# Recognition of a bacterial nucleotidyltransferase domain protein by a helical minibinder

Target sequence: MRALKRETILEEVKRIVLSYLQDIDATVYLFGSWARGRERATSDIDVAVAYSVPLPKGTLSRIRMALEESNIPYRVEVVDLTHSDEVFRQKVKQEGIIWKG

Starting binder sequence: SEMEEALIAVENFKKALKELKKSGKEVSREDLLRLLEKLKPDSNNRYVRLFYKFFSYAIMDTSPDEFIENFEDYEREAIEFVKSIERRDRRRR

In silico complex, binder last:
């Protein structure tokens, strides 16, 4: 039951995020406690988006809003990995689960 | 309708942005957020609140100049998103 709920939640987050990145050259990672399997009941779901070419205008806004308007019972934090510091970017690349390459 | 009211509010915000651009003044992110408060984030109109939140994310995710110069693109994306929520709400009821 708990494993199915976890997997179902992550699949829905992934579906929503990727629906706004179709045909866009971006890499998406799940990272943080949910990627490590150490989430607590109050843990945010952490998602990172990396891109080398500017995203279409409003892409991150649409993703954030879609997640907020969904039935997902956790806060989903969407991080712009491209404009993050290099140490953090490396940590996400090393520890994260790739959702989109 | 509530959607029509919300679209009017967005149009008023758009007009205010055009006036700000014409002034030639340097515009900060804080100035844009202050102007955005005219959308009344505590409105009883759900779609007004959704537009407010969408534009606040867009302002925080980009530079003031880029937001102002390309507002029609952000407007189009916001309208498309908010209308998709309206359609979802109707199907659920």
């Amino acid at each position: 039951m708990r494993a199915l709920k976890r997997e179902t939640i992550l699949e829905e987050v992934k579906r929503i995020v990727l629906s706004y990145l179709q045909d866009i050259d971006a890499t998406v990672y799940l990272f943080g406690s949910w990627a490590r399997g150490r989430e607590r009941a109050t843990s945010d779901i952490d998602v990172a988006v990396a891109y080398s070419v500017p995203l279409p205008k409003g892409t991150l806004s649409r993703i954030r809003m879609a997640l907020e308007e969904s039935n997902i019972p956790y806060r989903v934090e969407v991080v712009d990995l491209t404009h993050s510091d290099e140490v953090f970017r490396q940590k996400v690349k090393q520890e994260g689960i790739i959702w989109k390459g | 309708s509530e959607m029509e009211e919300a679209l009017i509010a967005v149009e008023n915000f758009k007009k205010a942005l055009k006036e700000l651009k014409k002034s030639g003044k340097e515009v900060s992110r804080e100035d844009l957020l202050r102007l955005l408060e005219k959308l009344k984030p505590d409105s009883n109109n759900r779609y007004v609140r959704l537009f407010y939140k969408f534009f606040s994310y867009a302002i925080m995710d980009t530079s003031p100049d880029e937001f102002i110069e390309n507002f029609e693109d952000y407007e189009r994306e916001a309208i498309e998103f908010v209308k998709s929520i309206e359609r979802r709400d109707r199907r659920r009821r």

The target was a bacterial polymerase beta nucleotidyltransferase domain-containing protein. Its site ran from loop residues K57 and G58 along a helix bearing S61, R62, R64, M65, A66, E68 and E69. The 93-residue binder faced it with its third and fourth helices.

All structures and binding outcomes described here were computed, and none was measured. Every mutated residue belonged to the binder, and each design was built from, and compared with, the best design so far.

## Design 1

The first mutations were K53->A, E66->D and Y74->D. K53 had rested against target M65 and formed a salt bridge with E68, E66 had paired with target K57, and Y74 had covered K57 and G58.

The variant's predicted grip on the target loosened sharply, and no reliable binding geometry emerged. Losing both a charge pair and an aromatic cover may have been responsible. The starting design was kept.

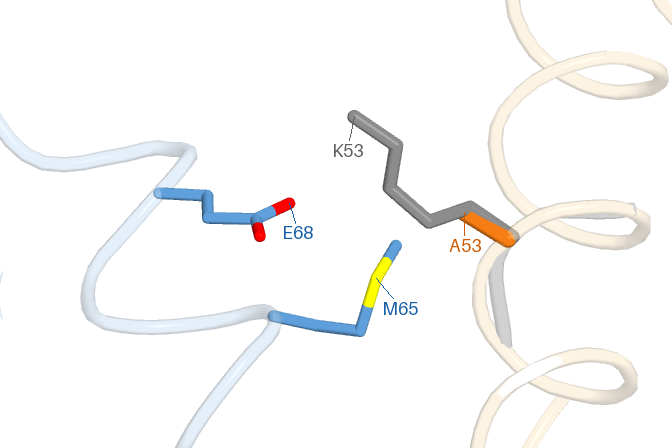
K53->A beside target M65 and E68, overlaid on the earlier pose, with the old side chain gray, the new one orange and target residues blue. In every panel, a dashed line is a polar contact in that particular model; some don't hold up in repeat predictions, and the text doesn't count them.

## Design 2

K53->R, F54->S, Y57->M and R88->Q came together. K53 had contacted target M65 and E68, and F54 had lain over S61, R62 and M65. Y57 had spanned target S61, R64, M65 and E68, hydrogen-bonding to the last, while R88 had held E69.

These mutations left the modelled hold far looser, with the binder's position uncertain. Removing two rings from the target helix was a plausible cause.

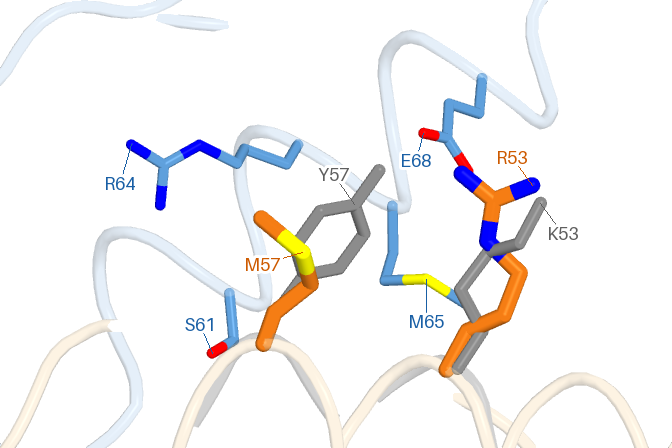
Y57->M and K53->R near target S61, R64, M65 and E68, overlaid on the earlier pose.

## Design 3

This design combined L35->I, P64->A, Y74->F and E80->D. Y74 had covered target K57 and G58, and E80 had paired with R62. Binder L35 and P64 had made no lasting target contact.

Against the starting design, it likely won on predicted binding, and all four mutations were carried forward. F74 kept the same partners, suggesting that the hydroxyl was dispensable, while D80 only grazed target R62. The contacts did not explain the gain.

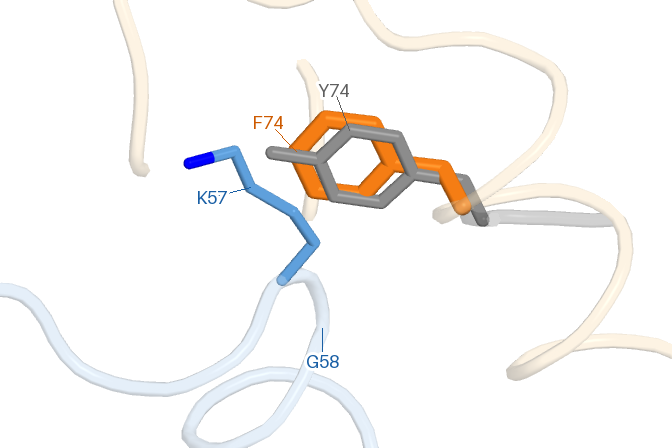
Y74->F beside target K57 and G58.

## Design 4

S43->T, V48->A and S84->G altered a loop and both interface helices, at residues without persistent target contacts.

The sequence containing them was predicted to bind about as tightly as the best design so far, and was not adopted. The new residues also stayed clear of the target. Binder D61 picked up a contact with target L60, to no evident benefit.

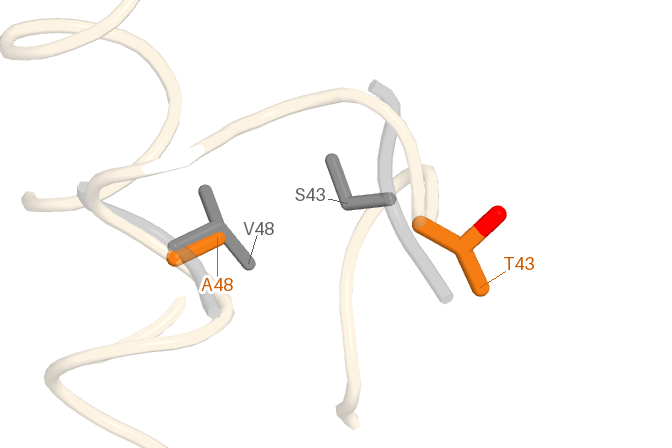
S43->T and V48->A, with no target residue close enough to be drawn.

## Design 5

The mutations were K53->H, I68->L, N70->D and S84->A. K53 had contacted target M65 and E68, and N70 had leaned on K57. Binder I68 and S84 had not engaged the target.

The computed grip loosened greatly. H53 still touched target M65 but lost the salt bridge to E68, whereas D70 gained one to K57. Histidine is shorter than lysine and usually neutral, so the lost pair may have mattered more than the new one.

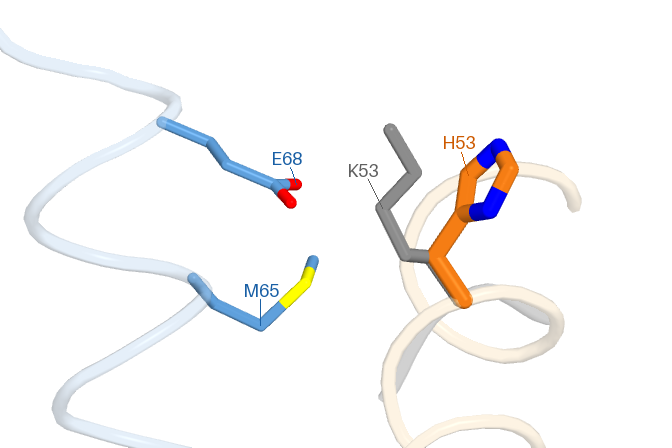
K53->H beside target M65 and E68.

## Design 6

R46->N, D61->H, E66->Q and F81->V replaced three charged residues and a ring. R46, D61 and E66 had paired with target E69, R64 and K57, respectively, and F81 had lain against M65 and A66.

The changes left the predicted hold much looser, with no dependable placement. Charge pairing along the site and nonpolar coverage had probably both suffered.

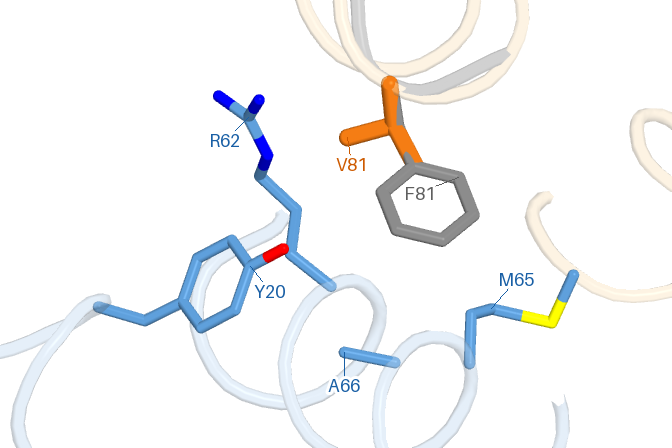
F81->V near target Y20, R62, M65 and A66, overlaid on the earlier pose.

## Design 7

Next came D65->Q, E77->S and R90->L. Of the old residues, only E77 had engaged the target, through a salt bridge with R62.

Against the best design so far, this one likely won on predicted binding, by a wide margin, and all three mutations were carried forward. S77 hydrogen-bonded to target R62 and to the backbone of K57. Binder F54 now also reached target G58, and F81 reached R62. The small serine may have let the surfaces settle closer, although no design tested it alone.

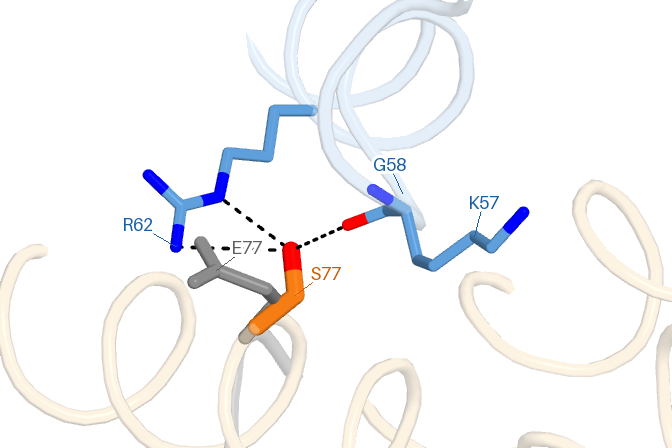
E77->S among target K57, G58 and R62.

## Design 8

D42->K and E72->D changed residues away from the target, while D73->E lengthened one that had rested against target K57.

The resulting sequence bound with essentially unchanged tightness in the prediction, and was set aside. E73 kept the contact with K57, suggesting that either acid could serve there.

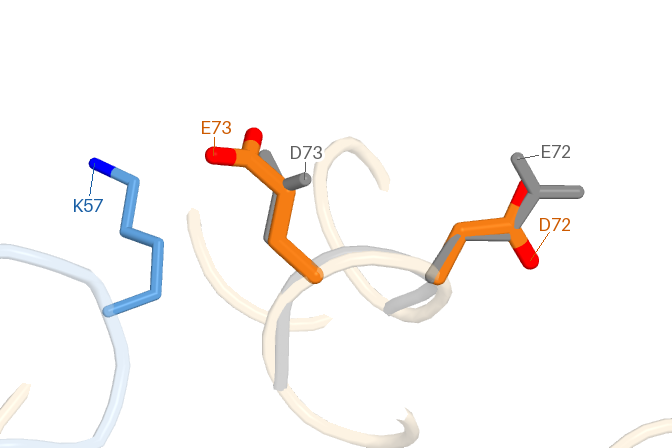
D73->E and E72->D, shown with target K57.

## Design 9

K53->R was joined by F54->V and F81->Y. K53 had contacted target M65 and E68, F54 had covered G58, S61, R62 and M65, and F81 had covered R62, M65 and A66.

The modelled grip loosened markedly, and the binder could not be placed with confidence. Valine probably covered too little of the target helix, and the added hydroxyl of Y81 may have fitted poorly.

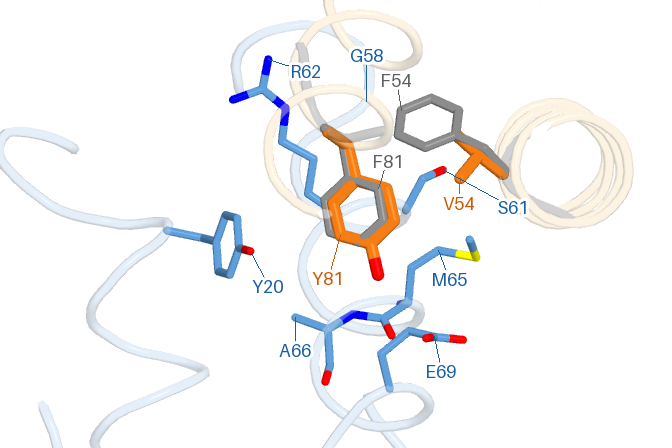
F81->Y and F54->V near target R62, M65 and A66, overlaid on the earlier pose.

## Design 10

The mutations were D31->E, L50->K and R76->K. Only L50 had touched the target, at M65.

They left the expected hold much as it was, and were not retained. K50 still lay against target M65, as lysine's hydrocarbon stem allows, and formed a salt bridge with E69. Binder R46 lost its own bridge to E69, so one pair apparently replaced another.

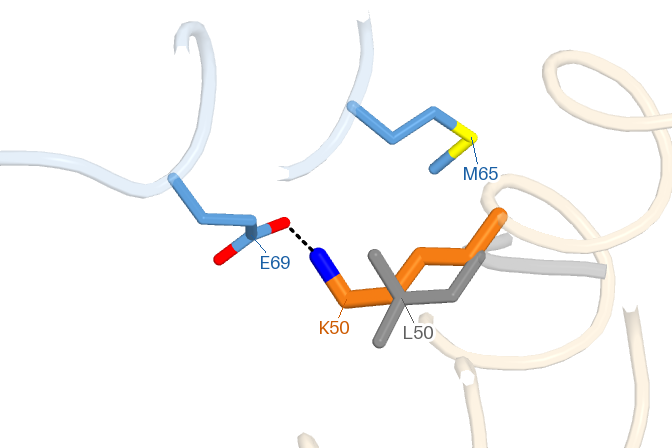
L50->K beside target M65 and E69.

## Design 11

This design carried K53->E, N70->P, D73->Q and I85->A. K53 had contacted target M65 and E68, N70 and D73 had flanked K57, and I85 had rested against E69.

Against the best design so far, it likely lost heavily on predicted binding, and its docking was unresolved. E53 would have faced a like charge in target E68, and proline may have distorted the binder's fourth helix.

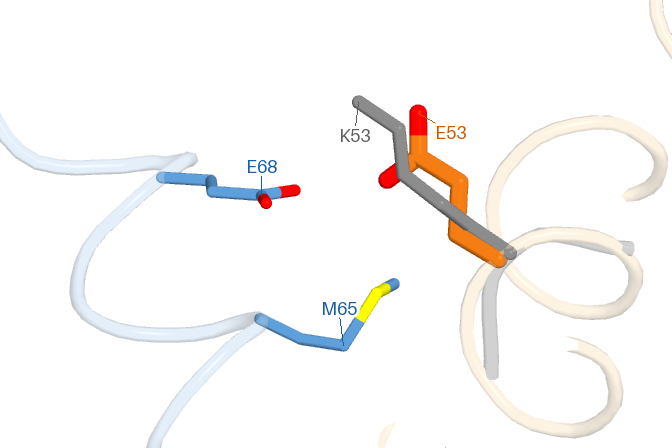
K53->E beside target M65 and E68, overlaid on the earlier pose.

## Design 12

L50->Y, S77->T, F81->L and R88->K were introduced. L50 had touched target M65, S77 had hydrogen-bonded to K57 and R62, and F81 had covered R62, M65 and A66. R88 had gripped both the backbone and side chain of target E69.

The sequence containing them was predicted to bind far more loosely. T77 kept its hydrogen bond to target K57 but merely touched R62, L81 missed A66, and K88 released E69. Elsewhere, binder R46, F54 and Y57 lost contact with target E69, R62 and E68, respectively. New contacts from Y50 to target E69 and from binder D61 to target S61 apparently could not compensate.

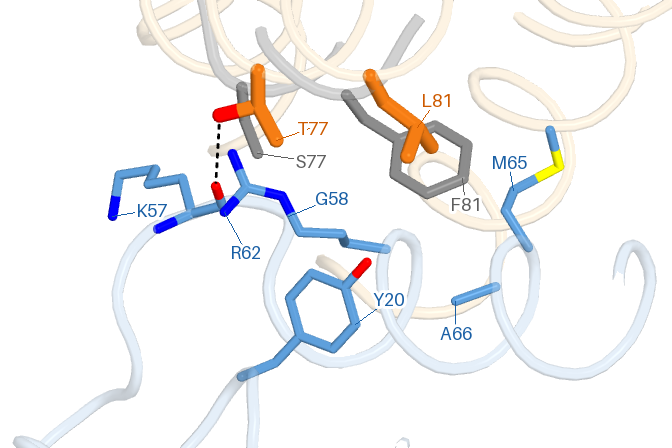
F81->L and S77->T near target K57, R62, M65 and A66.

## Design 13

The mutations were F54->I, D61->E and E66->W. F54 had covered the target from G58 to M65, while D61 and E66 had paired with target R64 and K57.

The predicted grip slackened greatly, leaving no trustworthy model of the complex. Isoleucine is nonpolar but lacks a ring's broad face, which may have mattered. Tryptophan also removed a charge opposite target K57.

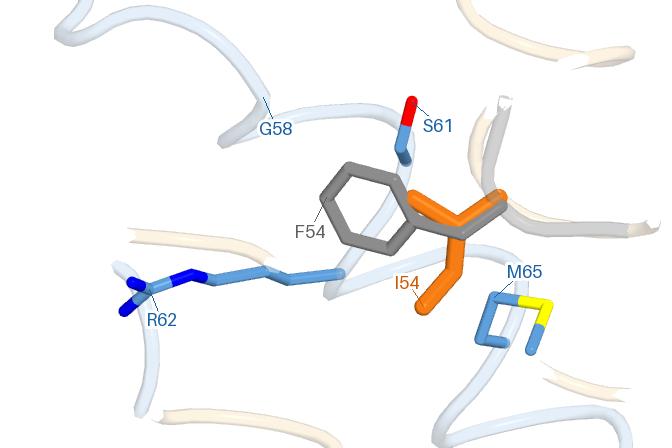
F54->I near target G58, S61, R62 and M65, overlaid on the earlier pose.

## Design 14

Y57->L, D61->N and N70->S came together. Y57 had spanned target S61, R64, M65 and E68, D61 had paired with R64, and N70 had leaned on K57.

These left the computed hold far looser. The binder shifted: L57 touched only target M65, and N61 scarcely reached R64, though S70 still met K57. Binder A58 lost its backbone hydrogen bond to target S61, I85 left E69, and R88 lost its bond to the E69 backbone. The tyrosine and aspartate had perhaps helped align the whole interface.

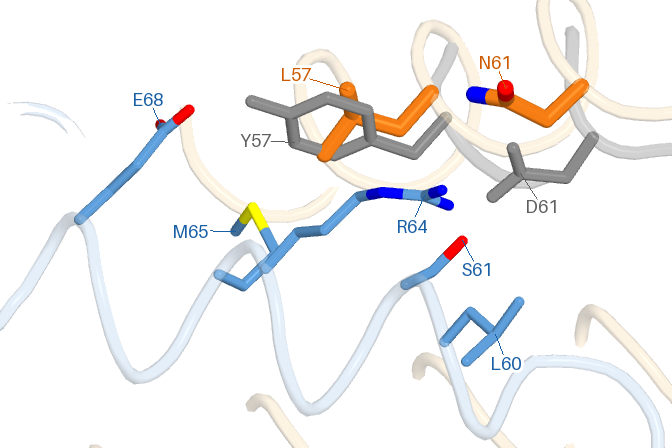
Y57->L and D61->N near target S61, R64, M65 and E68.

## Design 15

This design combined K53->R, F54->N, E66->F and F74->M. K53 and F54 had met the target helix around M65, while E66 and F74 had engaged its loop at K57.

Against the best design so far, it likely lost badly on predicted binding, with no clear binding mode. Losing a ring from each region may explain this. Arginine at 53 had always accompanied an F54 mutation, so its own effect remained unknown.

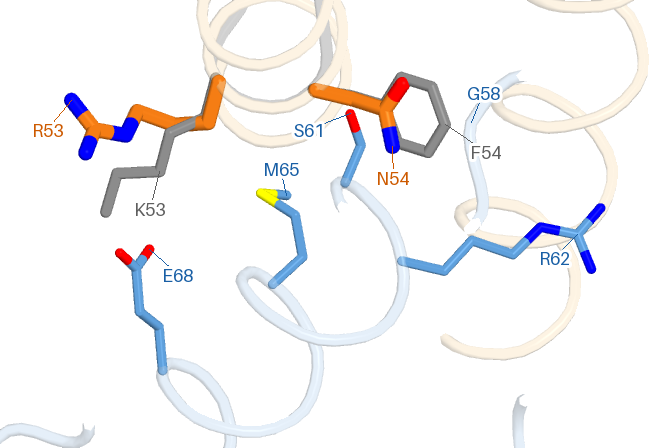
F54->N and K53->R near target R62, M65 and E68, overlaid on the earlier pose.

## Design 16

The mutations were F54->I, E66->Y, S77->N and F81->Y. Both phenylalanines had lain against target R62 and M65, E66 had paired with K57, and S77 had hydrogen-bonded to K57 and R62.

The sequence bound much more loosely in the prediction, and its orientation was uncertain. Larger residues at 77 and 81 may have crowded target R62, compounding the loss of the F54 ring.

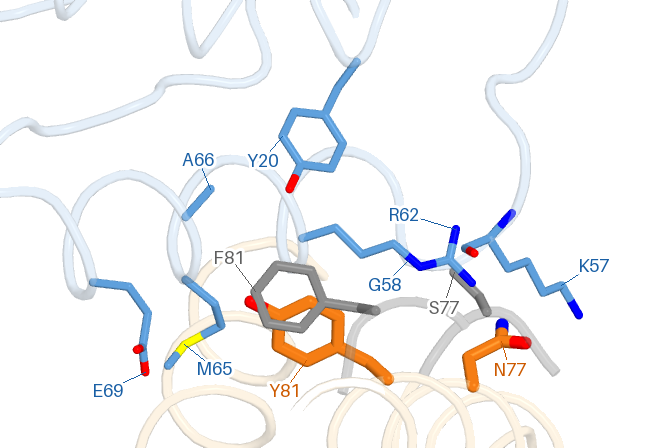
F81->Y and S77->N near target K57, R62, M65 and A66, overlaid on the earlier pose.

## Design 17

Y57->N, D73->E, F81->R and I85->R were made. Y57 and F81 had both bordered target M65, D73 had touched K57, and I85 had touched E69.

The expected grip loosened severely, and no credible arrangement was found. D73->E had been tolerated in design 8, pointing to the other mutations. Asparagine offered little nonpolar surface, and R81 would have brought positive charge beside target R62.

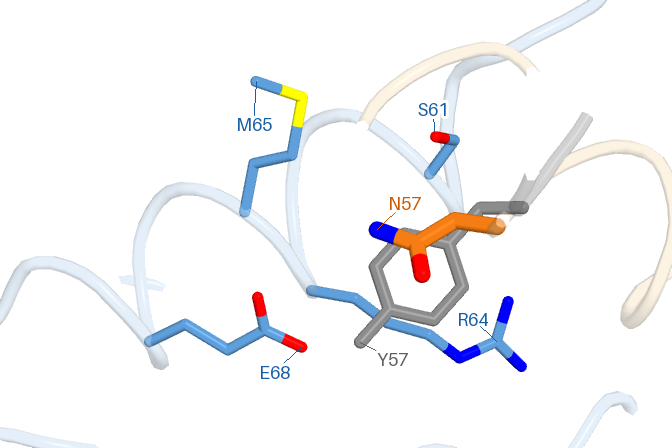
Y57->N near target S61, R64, M65 and E68, overlaid on the earlier pose.

## The resulting binder

Design 7 was the best overall, with a confidently modelled interface and far better predicted binding than the start. It carried L35->I, P64->A, D65->Q, Y74->F, E77->S, E80->D and R90->L.

Final binder sequence: SEMEEALIAVENFKKALKELKKSGKEVSREDLLRILEKLKPDSNNRYVRLFYKFFSYAIMDTSAQEFIENFEDFERSAIDFVKSIERRDLRRR

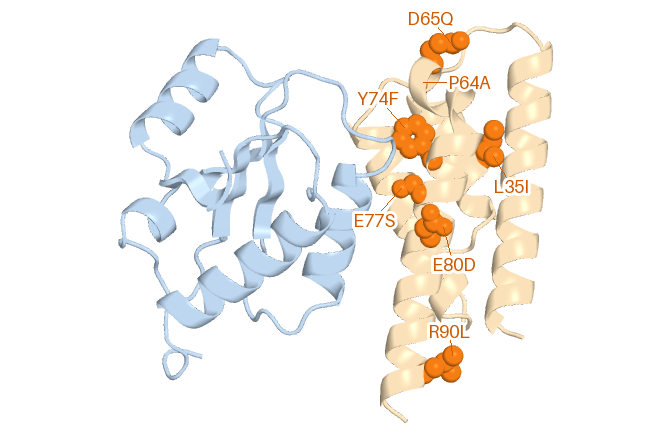
The final complex, with the target pale blue, the binder pale orange and side chains that differ from the start as orange spheres.

## What the target wanted from a binder

Because mutations always came in groups, preferences at single positions were inferences. The predictions favored an aromatic center, with binder F54, Y57 and F81 around target M65, and F74 over K57 and G58. They favored a small hydrogen-bonding serine at 77, between the target loop and R62.

Complementary charges surrounded this center in the favored model. Binder K53 met target E68, R46 and R88 met E69, D61 met R64, E66 met K57, and D80 met R62. Position 50 accepted leucine or lysine, and position 73 either acid, without predicted gain.

The predictions argued against replacing the rings at 54, 57 or 81, even with nonpolar side chains. Every design that altered K53, D61, E66 or R88 also fared far worse. They favored preserving this fitted center and its charge pairs over adding new contacts at their expense.